The target is mitochondrial glutaredoxin-2 from a vertebrate, and the binder is a nanobody.

Target sequence: MGNALWTRPPDTAEGEYVRDTVASNCVVIFSKTACPYCTMAKRAFDEIGARYLAVELDRRADGRALQQALALATGARTVPQVFVNGRCIGGGTETQRLSQQGRLAALVAKCRLPDAGTANAEAAGAER

Starting nanobody, numbered sequentially along the chain: QVQLQESGGGLVQAGGSLRLSCAASGSFFSFDPMGWYRQAPGKEREFVAGIGPLGGTNYADSVKGRFTISRDNDTVYLQMNSLKPEDTAVYYCAAWEKVFSIREEDAAYWGQGTQVTVSS

This is the structural model for those sequences.
């Protein structure tokens, strides 16, 4: 059988970037700078005091290729695509709902940071 | 813990349709991927269809255009149209805890399977 197109990022530099970035950071938001739903997602993390890595696709030369790699990995070309602890939690609306339910903070608190994740150590917390 | 429960299998004549359902219960995270594998007698289990965290779908080439996967919260459905005898198999529901995999070896949870038999 042929490869499932969205089961993983493609074996390209852009695919590797997506996989590595999601695996190395507690919170990753694939975003565009003028997108209202992207702002909504960012605000949700700001409100719980969680740091995030925003990958601004419209500010990168490889942005179209990254957006394509995301589509192959998740099945969607839309932004934002929000990842916490290596798991996709949806877009801006879904992130806001989780925050309103108090569940976003709980997801962030369960993050297992890489040993080099010093910039967000207190916000990411230990697994407790 | 997450438990997956399939239903909707049965006997149908070639050209017919069946709809499989799989309900996830327990502490399931509703954005995790879900999907279907199948195993015919004497063959290895093979991927059929999957639905991702943002609603994107993927299908094995052998079922494209005939099968449709969909999701309603923690329940995934497989609509199987234009069934052929070679679709005869035990169909297994699976769920993943990793957004970037629907590979068989990466599945976190499996259902017990439901038999689909397509007679000629």
């Amino acid at each position: 059988m042929g490869n499932a197109l969205w089961t993983r990022p493609p074996d390209t530099a852009e695919g590797e970037y997506v996989r590595d970035t999601v695996a190395s950071n507690c919170v990753v938001i694939f975003s565009k700078t003028a997108c209202p739903y992207c702002t909504m997602a960012k605000r949700a993390f700001d409100e719980i005091g969680a740091r995030y890595l925003a990958v601004e696709l419209d500010r990168r030369a490889d942005g179209r290729a990254l957006q394509q790699a995301l589509a192959l990995a998740t099945g969607a070309r839309t932004v934002p695509q929000v990842f916490v602890n290596g798991r996709c939690i949806g877009g801006g609306t879904e992130t806001q709902r989780l925050s309103q339910q108090g569940r976003l903070a709980a997801l962030v608190a369960k993050c297992r940071l890489p040993d080099a994740g010093t910039a967000n150590a207190e916000a990411a917390g230990a697994e407790r | 813990q997450v438990q997956l429960q399939e239903s909707g299998g049965g006997l149908v004549q070639a050209g017919g349709s069946l709809r499989l359902s799989c309900a996830a219960s327990g502490s399931f995270f509703s954005f995790d991927p879900m999907g279907w594998y199948r195993q015919a007698p004497g063959k290895e289990r093979e991927f059929v269809a999957g639905i991702g965290p943002l609603g994107g779908t993927n299908y094995a080439d052998s079922v494209k255009g005939r099968f449709t996967i969909s999701r309603d919260n923690d329940t995934v459905y497989l609509q199987m149209n234009s069934l052929k005898p070679e679709d005869t198999a035990v169909y297994y529901c699976a769920a993943w805890e990793k957004v970037f995999s629907i590979r068989e070896e990466d599945a976190a949870y499996w259902g017990q399977g439901t038999q689909v038999t397509v007679s000629s």

Nothing here is measured: the structures are computed models of the complex, and each outcome is a judgment of how convincing the modelled interface looks.

## Trial 1: G52W

The change G52W falls in CDR2 of the nanobody. Gly52 has no side chain to offer, and the starting complex is not modelled clearly enough to assign it any contact. With tryptophan, the binder is predicted to bind better, so the change is kept. Trp52 now lies against the target's Trp6, Ala73, Thr74 and Gly75, and its side chain hydrogen-bonds to the backbone of Ala73. A likely reason is that a large aromatic surface covers ground that glycine leaves bare.

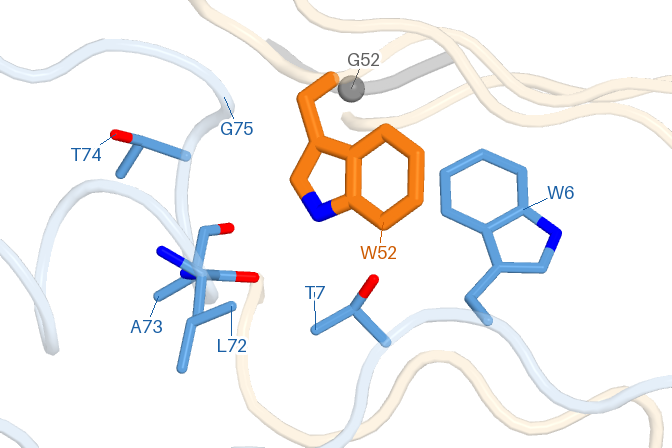
Close-up of G52W, with the old side chain in gray, the new one in orange and target residues, including Trp6, Ala73 and Thr74, in blue. These views use one predicted model apiece and draw its polar contacts as dashes; a bond that most other predictions lack is treated as absent in the text.

## Trial 2: G56P

Further along CDR2, the change G56P replaces a small, flexible residue that only grazes the target's Thr74 and Gly75. The calculation strongly disfavors it, and Gly56 stays. The complex is no longer modelled clearly enough to read contacts for Pro56, so they cannot explain the loss. Proline's rigid ring may not suit the shape this loop needs.

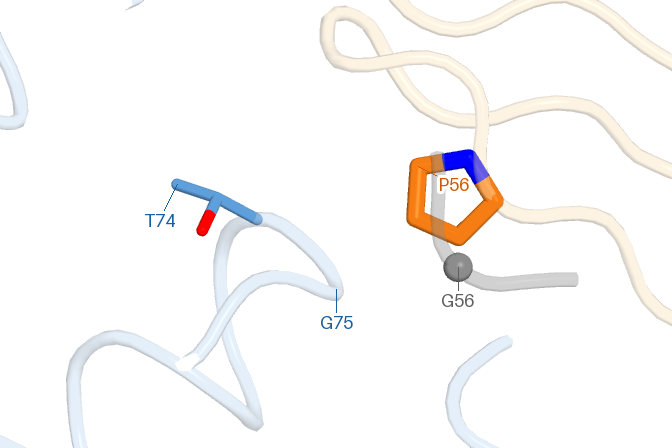
Close-up of G56P beside the target's Thr74 and Gly75.

## Trial 3: F28D, F29H, S30Y

Three neighbors in CDR1 change together: F28D, F29H and S30Y. In the parent sequence, Phe28 lightly meets the target's Arg103, Phe29 rests against Arg87 and Leu107, and Ser30 has no lasting contact. The set is predicted to be advantageous, and all three changes are carried forward. The binder settles into a shifted position. Asp28 forms a salt bridge with Lys110, His29 hydrogen-bonds to Arg103 and lies against Leu98, and Tyr30 covers Arg87, Ile89 and Leu107. The backbone of Phe31 also gains a hydrogen bond with that of Cys88. An acid facing a lysine is a sensible match of charge, but the trial cannot say which change matters most.

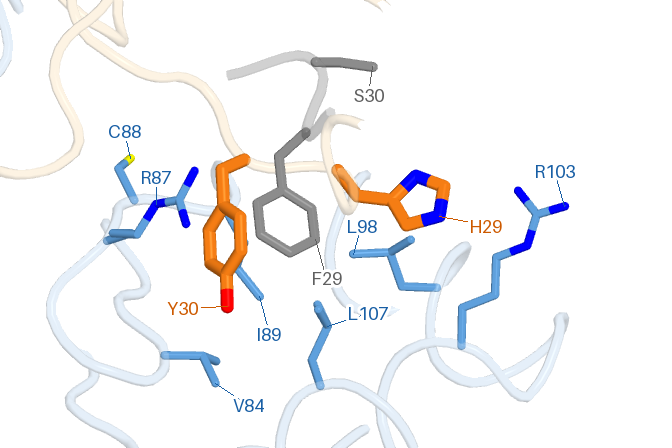
Close-up of F29H and S30Y near the target's Arg87, Ile89, Leu98, Arg103 and Leu107.

## Trial 4: F100M

The change F100M is in CDR3, where Phe100 nestles against the target's Val18, Arg19 and Ala73. It is predicted to be tolerated, with no clear gain or loss, and Phe100 remains in the parent sequence. Met100 reaches the same three residues. Both side chains are large and nonpolar, which probably explains why one can stand in for the other.

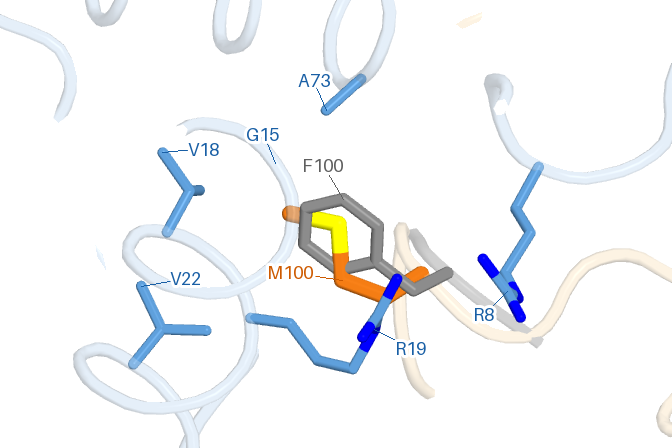
Close-up of F100M against the target's Val18, Arg19 and Ala73.

## Trial 5: P33V, M34L, I51V

This trial combines P33V and M34L in CDR1 with I51V in CDR2. All three original residues face the target's Trp6: Pro33 rests against it, while Met34 and Ile51 make only light contact. The modelled interface deteriorates, and none of the changes is kept. None of the new side chains holds on to Trp6. Elsewhere, Tyr30 trades Arg87 and Leu107 for Leu98, and the backbone hydrogen bond between Phe31 and Cys88 disappears. Weaker nonpolar cover over Trp6 may contribute, though the three changes cannot be separated.

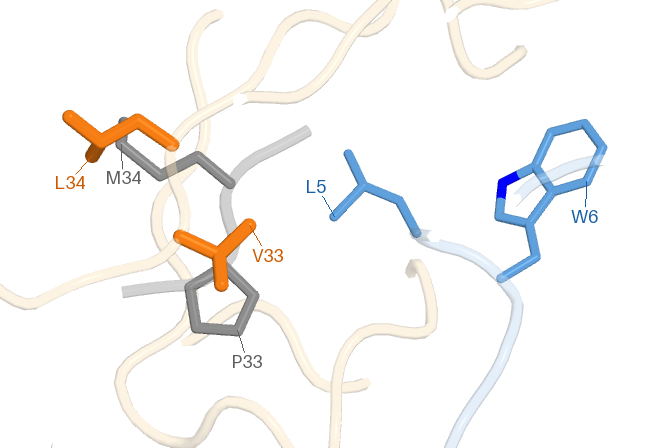
Close-up of P33V and M34L near the target's Leu5 and Trp6.

## Trial 6: H29F

The change H29F revisits CDR1. His29 lies against the target's Leu98 and Arg103, and its side chain hydrogen-bonds to Arg103. The calculation finds little to choose between the two residues, so His29 stays. Phe29 keeps the contact with both target residues but cannot make the hydrogen bond. The aromatic ring appears to matter more here than the polar contact.

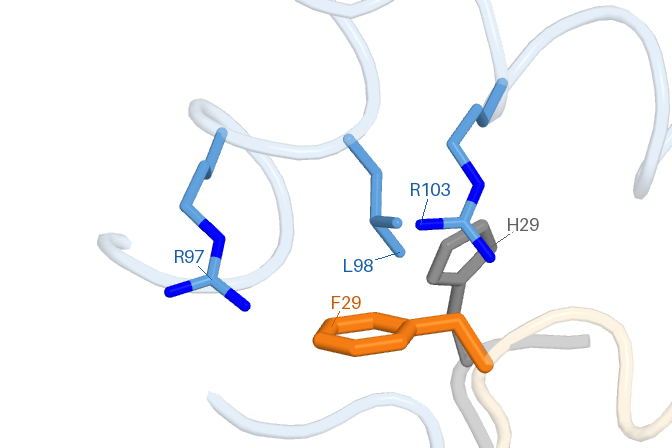
Close-up of H29F near the target's Leu98 and Arg103.

## Trial 7: L54V

In CDR2, the change L54V trims a side chain that rests against the target's Thr74, Ala76, Gln81 and Cys88; the backbone of Leu54 also hydrogen-bonds with that of Thr74. The variant is predicted to bind worse, and Leu54 is retained. The binder shifts, the backbone bond is lost, and Val54 meets only Gly90. His29 loses Leu98 and Arg103, and Tyr30 loses Arg87. The shorter valine probably fills this site less well.

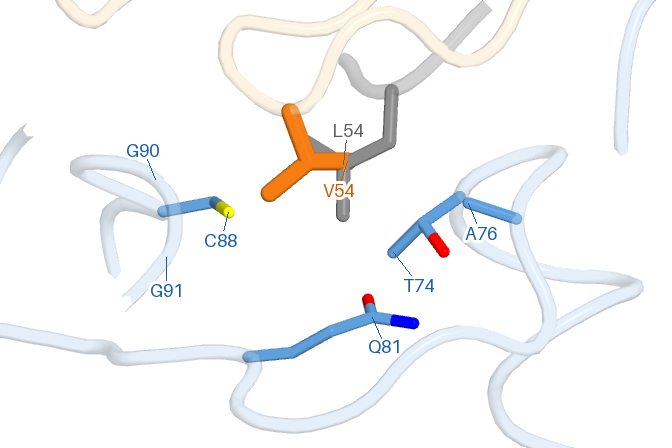
Close-up of L54V near the target's Thr74, Ala76, Gln81, Cys88 and Gly90.

## Trial 8: P53S

Next to that leucine, the change P53S replaces a proline that lies against the target's Thr74 and Cys88. It is disfavored by the calculation, so Pro53 stays. Ser53 makes only faint contact with Cys88, Ile89, Gly90 and Glu94. The binder shifts again, and His29 and Tyr30 give up much of their former contact. Serine is smaller and more polar, which likely makes it a poorer partner for this surface.

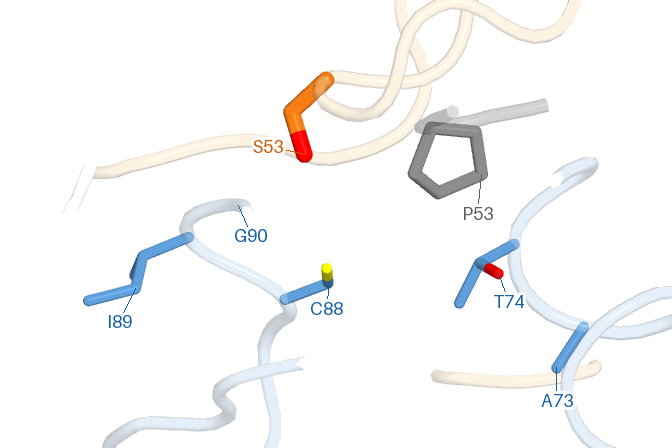
Close-up of P53S near the target's Thr74, Cys88, Ile89 and Gly90.

## Trial 9: I102Y

The change I102Y is in CDR3, where Ile102 rests against the target's Trp6. The modelled interface improves, and Tyr102 joins the parent sequence. It still covers Trp6, adds Thr7 and Ala73, and its side chain hydrogen-bonds to the backbone of Ala73. Its own backbone bonds to Trp6. Nearby, Val99 reaches Val22, and Phe100 reaches Gly15 and Leu72. Tyrosine plausibly helps by pairing an aromatic ring with a polar hydroxyl, which isoleucine lacks.

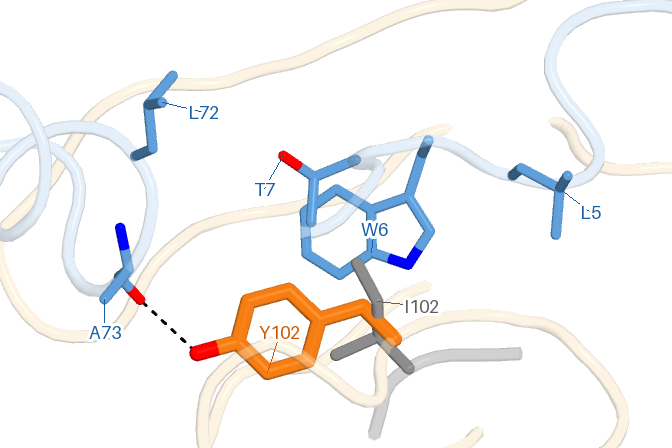
Close-up of I102Y near the target's Trp6, Thr7 and Ala73.

## Trial 10: Y30S, F31I, Y102F

Two CDR1 changes, Y30S and F31I, are joined by Y102F in CDR3. Tyr30 covers the target's Val84, Arg87, Ile89 and Leu107, and its side chain hydrogen-bonds to the backbone of Val84. Phe31 lies against Ile89, Gly90 and Glu94, with a backbone bond to Cys88. Tyr102 touches Trp6, Thr7 and Ala73. Together the changes are predicted to be severely damaging, and none is adopted. Ser30 keeps only Arg87, Ile31 keeps Ile89 and its backbone bond, and Phe102 keeps Trp6 but loses the bond to Ala73. The binder also shifts. Lost aromatic and polar contact is a reasonable suspect, but the blame cannot be divided here.

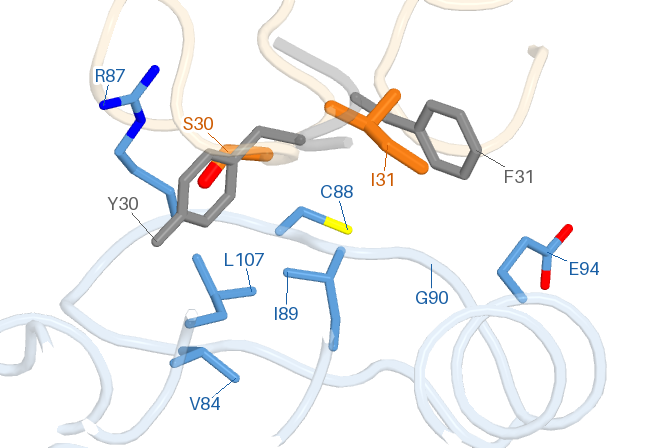
Close-up of Y30S and F31I near the target's Val84, Arg87, Ile89, Gly90 and Glu94.

## Trial 11: F31I

Here F31I is made alone. As before, Phe31 rests against the target's Ile89, Gly90 and Glu94, and its backbone bonds with that of Cys88. This time the change is favored by the calculation, and Ile31 enters the parent sequence. It keeps the backbone bond and the contact with Ile89, but gives up Gly90 and Glu94. The contacts alone therefore do not explain the gain; a compact nonpolar side chain may simply suit Ile89 well enough.

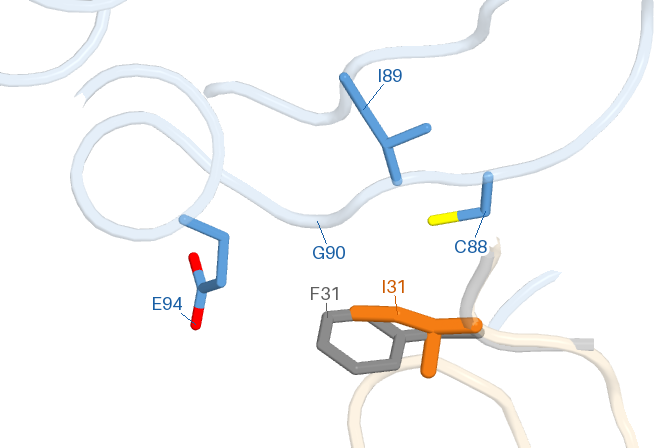
Close-up of F31I near the target's Cys88, Ile89, Gly90 and Glu94.

## Trial 12: Y30L

The change Y30L tests CDR1 position 30 by itself. Tyr30 lies against the target's Val84, Arg87, Ile89 and Leu107. Binding is predicted to be far worse with leucine, so Tyr30 stays. Leu30 only skims Arg103 and Leu107, His29 loses Arg103, and Ile31 loses its backbone bond with Cys88. Leucine is nonpolar but lacks the broad aromatic ring that probably anchors this site.

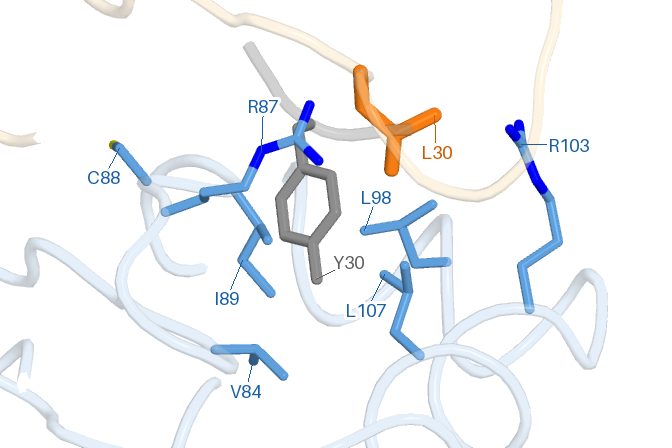
Close-up of Y30L near the target's Val84, Arg87, Ile89, Arg103 and Leu107.

## Trial 13: E97D

In CDR3, the change E97D shortens an acidic side chain that lies against the target's Arg87 and forms a salt bridge with it. The outcome is essentially level, and Glu97 is kept. Asp97 still touches Arg87, but the salt bridge is no longer seen, and Phe100 loses Pro9. Keeping a negative charge near the arginine may be enough to offset the shorter reach.

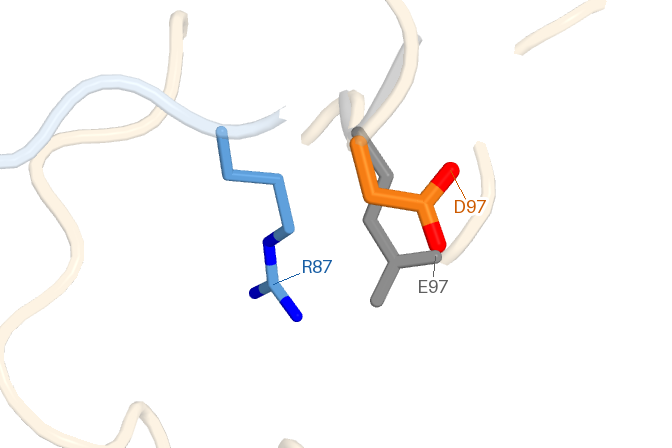
Close-up of E97D beside the target's Arg87.

## Trial 14: L54A

The change L54A returns to CDR2. Leu54 lies against the target's Thr74, Ala76, Gln81, Cys88 and Gly90, and shares a backbone hydrogen bond with Thr74. Alanine is predicted to bind far worse, and the parent sequence is unchanged. Ala54 meets only Gly90, the backbone bond is gone, and the binder shifts. As with valine, too little nonpolar bulk is the likely problem.

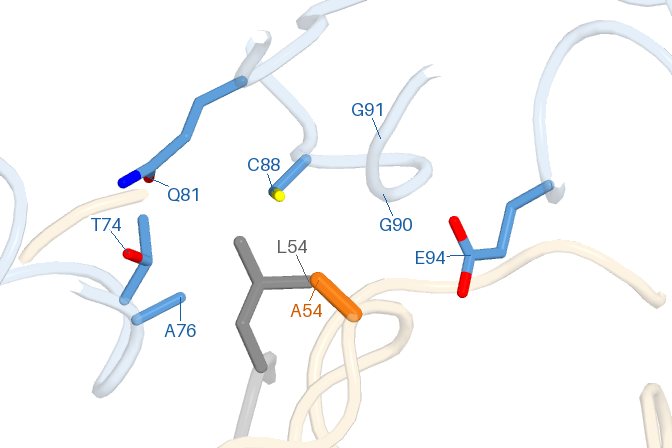
Close-up of L54A near the target's Thr74, Ala76, Gln81, Cys88 and Gly90.

## Trial 15: H29Y, I51M, V99T

One change falls in each CDR: H29Y, I51M and V99T. His29 contacts the target's Leu98 and Arg103, Ile51 has no lasting contact, and Val99 rests against Val22. The combination is strongly disfavored by the calculation and is dropped. Tyr29 matches the contacts of His29, and Met51 just reaches Trp6. Thr99 leaves Val22 for Ala73 and Phe83, while Phe100 loses Pro10, Gly15 and Leu72. Threonine's added polarity may sit poorly among nonpolar neighbors, but no single change can be blamed.

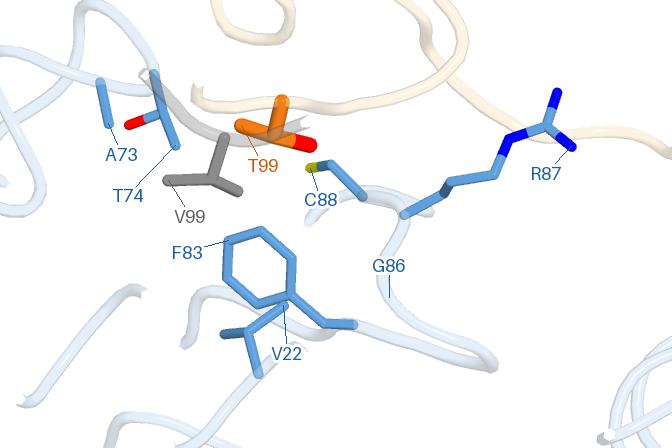
Close-up of V99T near the target's Val22, Ala73 and Phe83.

## Trial 16: Y30W, Y102W, R103L

Y30W in CDR1 is combined with Y102W and R103L in CDR3. Tyr30 covers the target's Val84, Arg87, Ile89 and Leu107; Tyr102 lies against Ala73 and hydrogen-bonds to its backbone; Arg103 lightly meets Leu5 and Trp6. The modelled interface deteriorates sharply, and all three changes are discarded. Trp30 keeps most of its contacts, Trp102 gains Trp6 and Leu72 but loses the hydrogen bond, and Leu103 moves to Ala4. These modest differences do not account for so large a drop.

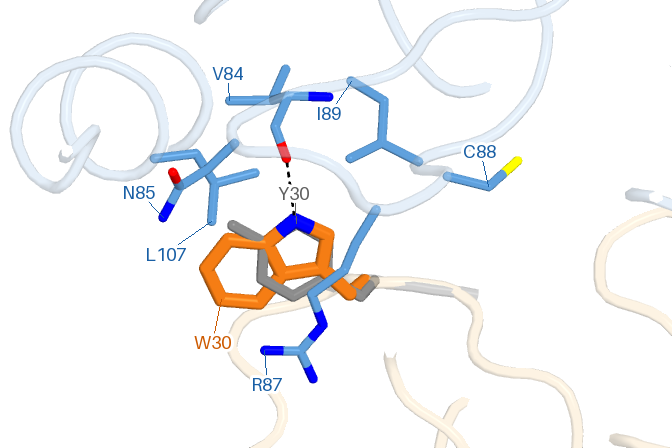
Close-up of Y30W near the target's Val84, Arg87, Ile89 and Leu107.

## Trial 17: Y30K, F100Y, Y102H

Y30K in CDR1 accompanies F100Y and Y102H in CDR3. Tyr30 and Tyr102 have the contacts just described, while Phe100 is buried among the target's Pro9, Pro10, Gly15, Val18, Arg19, Ala69, Leu72 and Ala73. The trio is predicted to be highly damaging, and the parent sequence stands. Lys30 only brushes Arg103, Tyr100 keeps just Pro9 and Arg19 while adding Val22, and His102 turns to Trp6 and the backbone of Thr7. Placing a positive lysine near arginines is one likely fault among several.

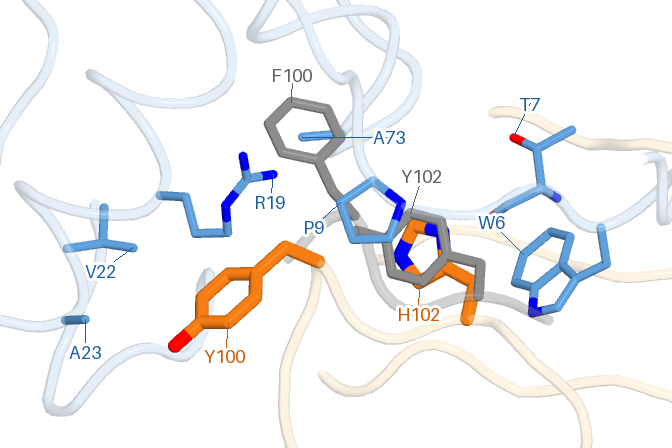
Close-up of F100Y and Y102H near the target's Trp6, Thr7, Pro9, Arg19, Val22 and Ala73.

## Trial 18: E104M

The change E104M lies in CDR3, at a residue with no lasting contact with the target. It makes no real difference to the prediction, and Glu104 is kept. Met104 finds no lasting contact either, which fits a position outside the working interface.

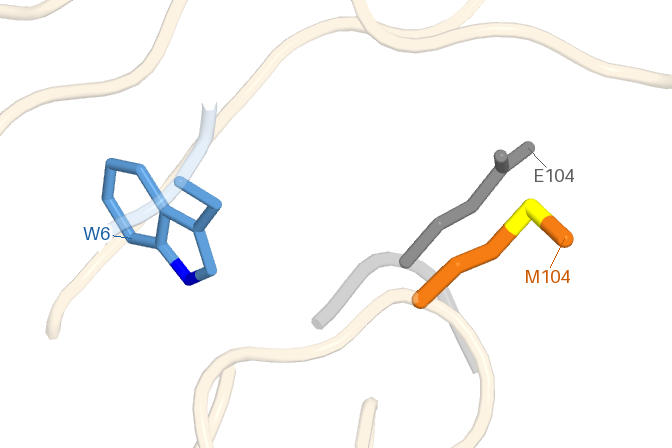
Close-up of E104M, with the target's Trp6 drawn.

## The final design

The best design overall is the one reached in trial 11. It carries G52W, F28D, F29H, S30Y, I102Y and F31I, and is predicted to bind far better than the starting nanobody.

Final nanobody sequence: QVQLQESGGGLVQAGGSLRLSCAASGSDHYIDPMGWYRQAPGKEREFVAGIWPLGGTNYADSVKGRFTISRDNDTVYLQMNSLKPEDTAVYYCAAWEKVFSYREEDAAYWGQGTQVTVSS

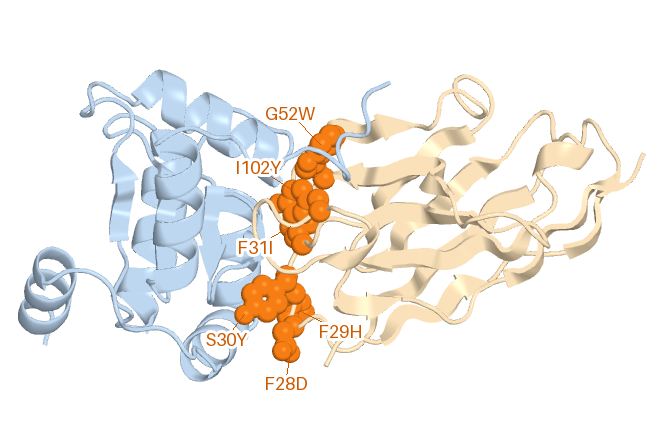
The whole final complex, with the target pale blue, the binder pale orange and the side chains that differ from the start as orange spheres.

## What this target wants from a binder

The predictions favor a binder that covers nonpolar surface with well-sized side chains and meets the target's basic residues with acids. In CDR2, Trp52 spreads over Ala73 to Gly75. Leu54 needs its full bulk, since both valine and alanine fall short, and Pro53 is preferred to serine. Gly56 should not become proline.

In CDR1, position 30 calls for tyrosine: leucine alone is far worse, while serine, tryptophan and lysine fail only in combinations. Position 29 accepts histidine or phenylalanine, and position 31 favors isoleucine over phenylalanine. Asp28 and Asp32 pair with Lys110 and Arg87, although Asp28 was never tested alone.

In CDR3, position 100 wants a large nonpolar side chain, either phenylalanine or methionine. Tyr102 improves on isoleucine, and its hydrogen bond to Ala73 is worth keeping; phenylalanine, tryptophan and histidine appear there only in failed combinations. An acid at position 97 suits Arg87, whether glutamate or aspartate. Position 104 has little influence.

The main things to avoid are trimming the CDR2 contacts and losing the aromatic ring at position 30. Lysine near the arginines and extra polarity at positions 99 and 100 also look risky, but the evidence comes from combined changes and remains uncertain.